The binder covers a patch of the DUF861 domain-containing protein from Aeromicrobium yanjiei that is made mostly of strands, with a short helix and loops alongside. Aromatic and aliphatic side chains lie among acidic and basic ones. The binder is a nanobody, numbered sequentially along its chain rather than by an antibody scheme. All structures here are computer models, and the binding outcomes are predicted from them, not measured.

Target sequence: MWERGGAVMVETLSLSLNENVEWTGGDPVPAERVIDGEPLFSTIRTVEQGAVTAGFWRCTPGRFQASRTGSDEVFTVIRGAGRVIADGSDAVQLAPGVVVVIRSGWSGVWEIDETIEKAFIITASS

Starting nanobody: QVQLQESGGGLVQPGGSLRLSCAASGLTDSTKYMGWFRQAPGKEREFVAMISWKSGSTDYADSVKGRFTISRDNGKNTVYLQMDSLKPEDTAVYYCAASNDLFPGRLAVVEVHSWGQGTQVTVSS

At the outset, the binder's CDR1 and CDR2 loops lie near target Pro30, Glu32 and Arg33, while CDR3 makes most of the contacts. Each variant is built on the working design, the best so far, and compared with it.

Should P104E be adopted in CDR3, the target is predicted to be held far more weakly. Binder Pro104 packs against target Val29, Phe41 and Phe64, and its backbone hydrogen-bonds to Trp57. With glutamate, the model finds no reliable placement for the binder. In this loop arrangement, a charge probably sits poorly among such nonpolar neighbours.

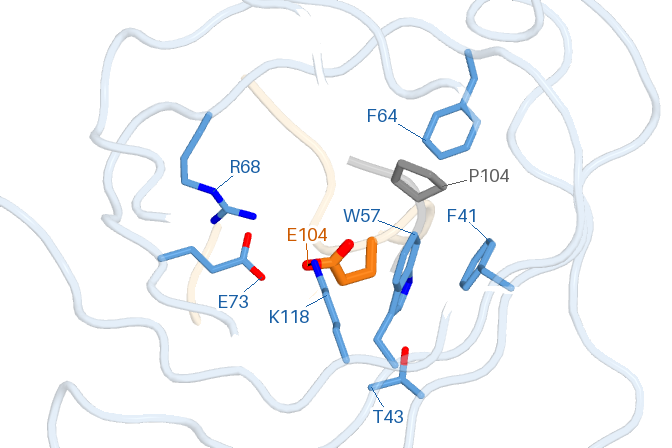
P104E near target Phe41, Trp57 and Phe64, with the old side chain in gray, the new one in orange and target residues in blue. Throughout, dashed lines are the polar contacts of just the one model drawn; the description keeps to bonds found in a majority of the models.

Following S55R, L102W, F103W and R106H together, predicted binding is reduced. The original binder residues touch, respectively, target Pro30 and Glu32; Arg33, Ala66 and Ser67; Trp57, Trp110 and Lys118; and Thr43. The variant has no dependable pose. Two tryptophans may crowd CDR3, but no single mutation can be blamed.

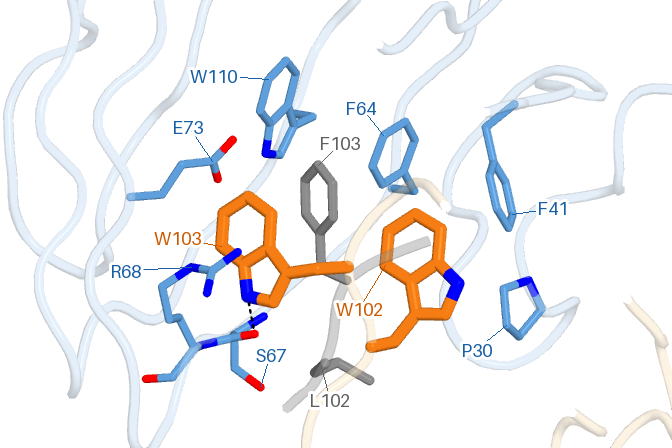
L102W and F103W near target Phe64, Ser67 and Trp110.

When F103P is applied, binding should strengthen. Binder Phe103 gives up its packing against target Trp57, Trp110 and Lys118, and the proline's backbone hydrogen-bonds to target Arg33. Neighbouring Pro104 leaves target Val29, Phe41 and Phe64 and now rests against the two tryptophans. Proline restricts the backbone, so the gain may come from reseating the loop. F103P enters the working design.

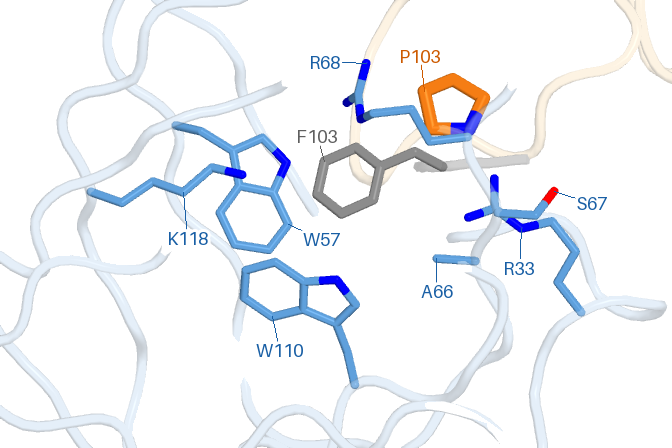
F103P with target Arg33, Trp57, Trp110 and Lys118.

The S55Y variant, altered in CDR2, is likely to bind about as well as the working design. Serine's hydrogen bond to target Glu32 gives way to tyrosine packing on that residue. Binder Ser57 picks up a hydrogen bond to Glu32, while some packing on target Pro30 disappears. The exchanges seem to cancel, and serine stays.

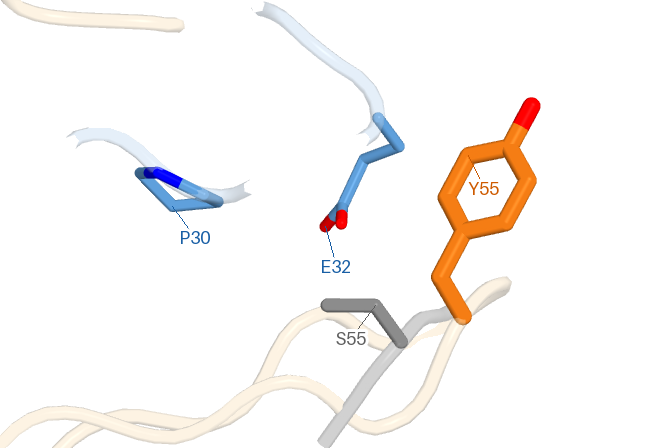
S55Y beside target Pro30 and Glu32.

Predicted engagement of the target by the P104K variant wanes sharply. Binder Pro104 packs on target Trp57 and Trp110, whereas lysine leaves the complex without a trustworthy model. Target Arg68 and Lys118 are nearby, so another positive charge is plausibly repelled.

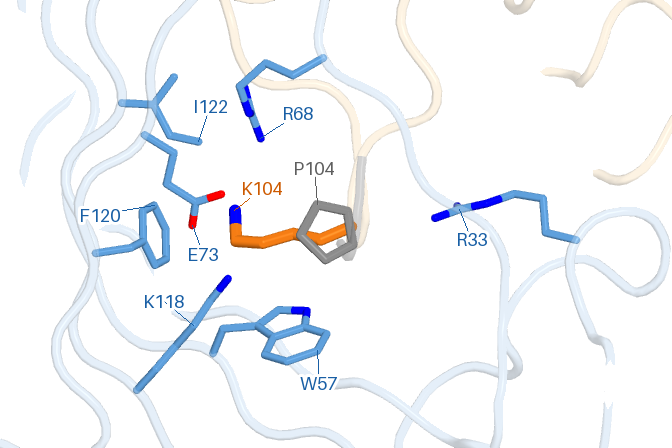
P104K near target Trp57, Arg68 and Lys118.

Should P104E be adopted now, with Pro103 in place, the target is expected to be held far more tightly. Glutamate keeps the backbone hydrogen bond to target Trp57 and the packing on Trp57 and Trp110. It adds a salt bridge to target Lys118, apparently outweighing the nearby like charge of Glu73.

This same mutation fares badly in the starting design, and the only difference is F103P. Phe103 itself lies against Lys118 and the tryptophans, so replacing it probably opens that site to residue 104. A mutation's value can depend on its neighbour. P104E is carried forward.

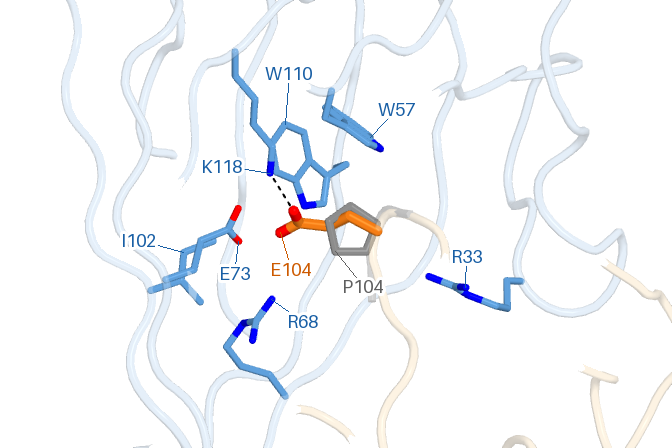
P104E with target Trp57, Glu73, Trp110 and Lys118.

Following L102F, modelled binding is greatly reduced. Binder Leu102 packs against target Arg33, Gln65 and Ala66 and makes backbone hydrogen bonds with Arg33 and Ser67. Phenylalanine retains only the packing on Arg33. The rigid ring seems to push the backbone away from its partners.

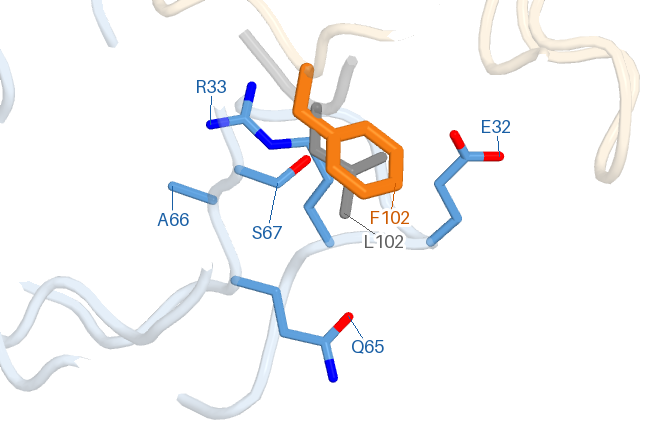
L102F beside target Arg33, Ala66 and Ser67.

When R106S is applied, binding should weaken greatly. In the working design, binder Arg106 forms a salt bridge with target Asp27 and a backbone hydrogen bond to Arg45. The serine variant cannot be placed with confidence. Its side chain is presumably too short to reach Asp27 or cover the surface nearby.

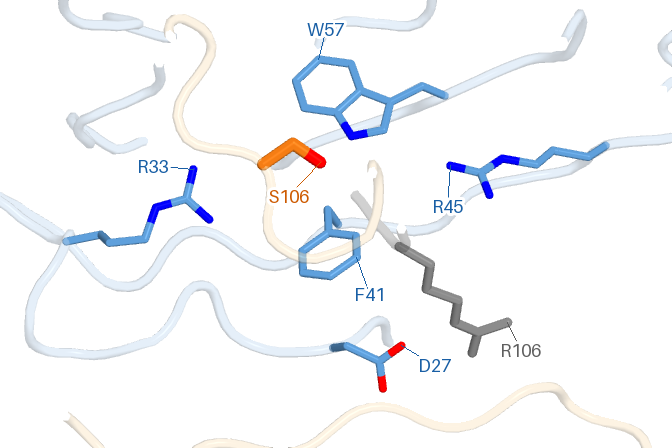
R106S laid onto the earlier design's pose, near target Asp27, Phe41 and Arg45.

The variant combining P103F, G105Q, R106S and A108V is likely much looser than the working design, and its pose is unresolved. Binder Gly105 only grazes the target, and Ala108 packs on target Thr53; both become larger. Restoring Phe103 beside Glu104 and shortening residue 106 repeat two changes already unfavourable, so little can be learned about the other two.

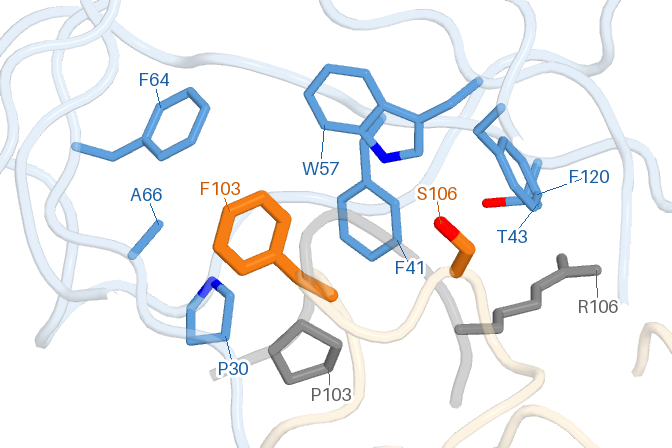
P103F and R106S near target Phe41, Trp57 and Phe64.

Computed engagement by the variant carrying S52H, N100S, R106H and E111I falls steeply, and no credible pose emerges. Binder Asn100 has little contact to lose. However, Ser52 hydrogen-bonds to target Glu32, and Arg106 and Glu111 form salt bridges with target Asp27 and Arg68. Disturbing these polar links together may explain the drop, though their shares are unknown.

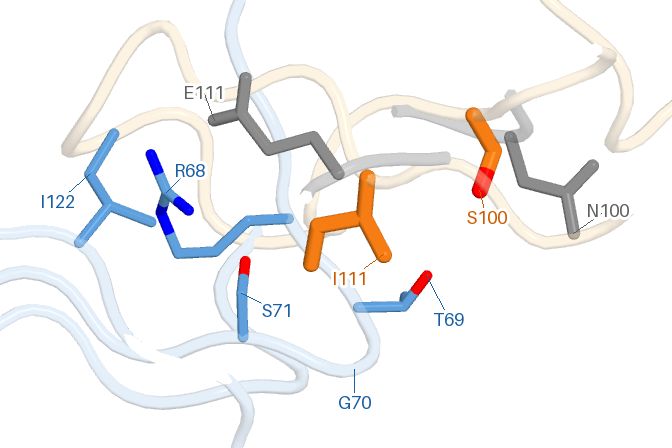
E111I and N100S laid onto the earlier design's pose, near target Arg68, Thr69 and Ile122.

Should L102E be adopted, the target is predicted to be held much more weakly. Glutamate keeps most of leucine's contacts, no longer packs on target Gln65, and adds a hydrogen bond to Ser67. The contacts alone do not explain so large a loss. One possibility is the cost of partly burying a charge that forms no salt bridge.

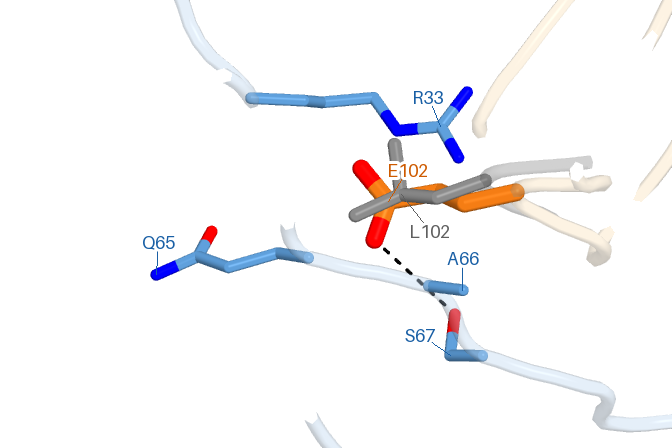
L102E with target Arg33, Gln65, Ala66 and Ser67.

Following G105L, predicted binding drops markedly. Glycine only brushes target Phe41, Thr43 and Trp57, whereas leucine packs on Thr43, Phe120 and Ile122. Yet binder Glu111 loses its packing on Ile122, Leu102 leaves target Gln65, and His113 loses a hydrogen bond to the target's Thr69 backbone. The added bulk may displace the loop, or the loop may need glycine's backbone freedom.

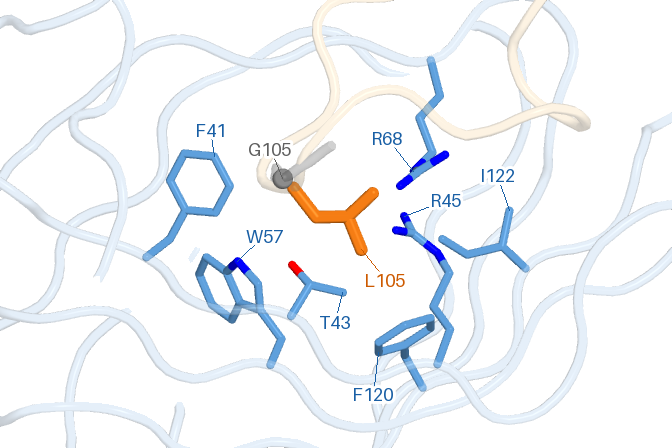
G105L near target Thr43, Phe120 and Ile122.

When Y33R is applied in CDR1, binding should weaken. The binder's Tyr33 hydrogen-bonds to the target's Arg33, which happens to share its number. The mutation replaces that bond with two positive charges close together, a likely source of repulsion. Binder Leu102 also loses packing on target Gln65 and Ala66.

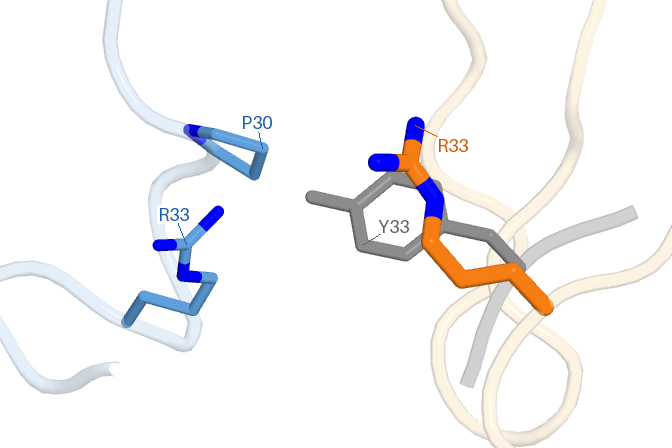
Binder mutation Y33R beside target Pro30 and Arg33.

The variant combining D59G, D101T, R106Y and H113N is likely tighter than the working design. D59G removes a CDR2 negative charge from beside target Asp27. Binder Tyr106 replaces arginine's salt bridge to Asp27 with a hydrogen bond and packs on Asp27 and Phe41. Binder Thr101 still packs on target Arg68, and both it and Asn113 keep hydrogen bonds to the target's Thr69 backbone, though those to its side chain go.

Less repulsion and new aromatic packing could both help, but no mutation is isolated. Residue 106 evidently need not be positive in this setting. All four are carried forward.

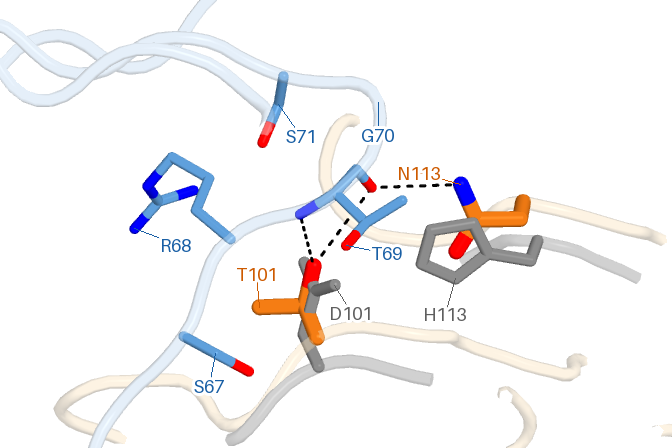
D101T and H113N near target Ser67, Arg68 and Thr69.

Predicted engagement by the E111V variant declines sharply. Binder Glu111 forms a salt bridge with target Arg68 and packs on Ile122. With valine, the model cannot settle on a placement. A short nonpolar side chain cannot pair with arginine, which suggests that this salt bridge helps anchor CDR3.

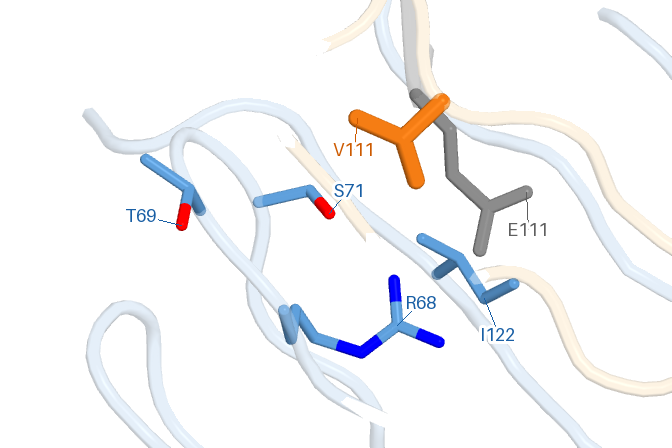
E111V laid onto the earlier design's pose, near target Arg68 and Ile122.

Should S55K, T101E, E104L and N113Y be adopted together, the target is expected to be held far more weakly, with no convincing pose. Binder Ser55 hydrogen-bonds to target Glu32, and Thr101 and Asn113 to the Thr69 backbone. Binder Glu104 by now forms salt bridges with both target Arg68 and Lys118, which leucine cannot do. That loss is a plausible cause, but the other mutations may contribute.

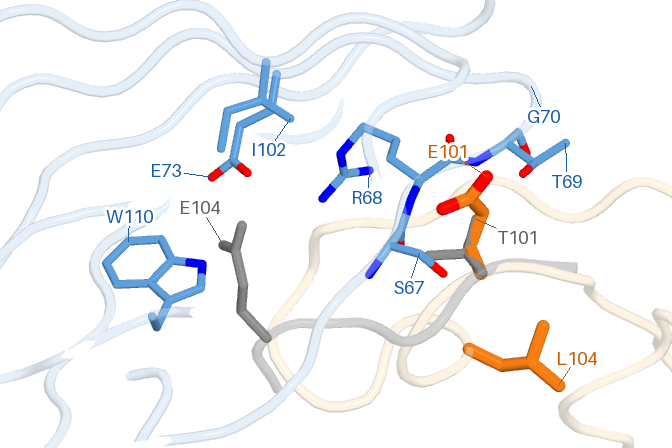
E104L and T101E laid onto the earlier design's pose, near target Arg68, Thr69 and Trp110.

The best design overall carries D59G, D101T, F103P, P104E, R106Y and H113N. It is predicted to bind far better than the starting nanobody, and its interface is modelled with confidence.

Final nanobody: QVQLQESGGGLVQPGGSLRLSCAASGLTDSTKYMGWFRQAPGKEREFVAMISWKSGSTGYADSVKGRFTISRDNGKNTVYLQMDSLKPEDTAVYYCAASNTLPEGYLAVVEVNSWGQGTQVTVSS

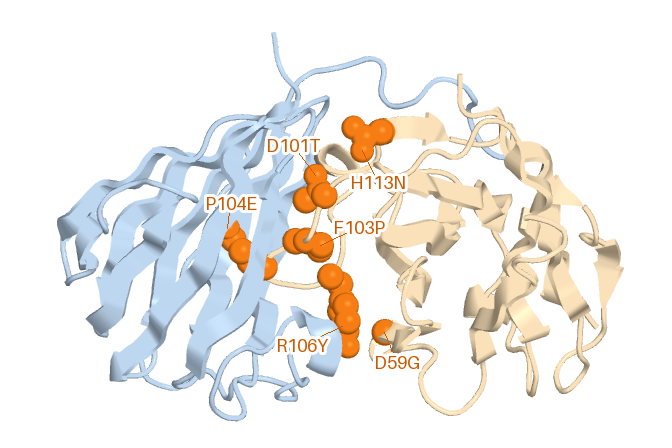
The final complex, with the target in pale blue, the binder in pale orange and side chains that differ from the start as orange spheres.

For this target, the predictions favor a CDR3 that brings acidic side chains to the basic pair Arg68 and Lys118. Binder Glu104 reaches both while lying against target Trp57 and Trp110, and Glu111 also pairs with Arg68. Glu104 is favored with proline at 103, but not with phenylalanine. Around this core, the models prefer leucine at binder position 102 against target Arg33, Ala66 and Ser67, glycine at 105, and a long hydrogen-bonding side chain at 106, tyrosine or arginine, that reaches target Asp27.

At the margins, the favored design has binder Tyr33 bonding to target Arg33, CDR2 serines around target Glu32, and small polar residues at 101 and 113 beside target Thr69. Binder position 55 also tolerates tyrosine. The predictions argue against positive charge at binder positions 33 and 104, phenylalanine or glutamate at 102, bulk at 105, serine at 106, and loss of the acid at 111.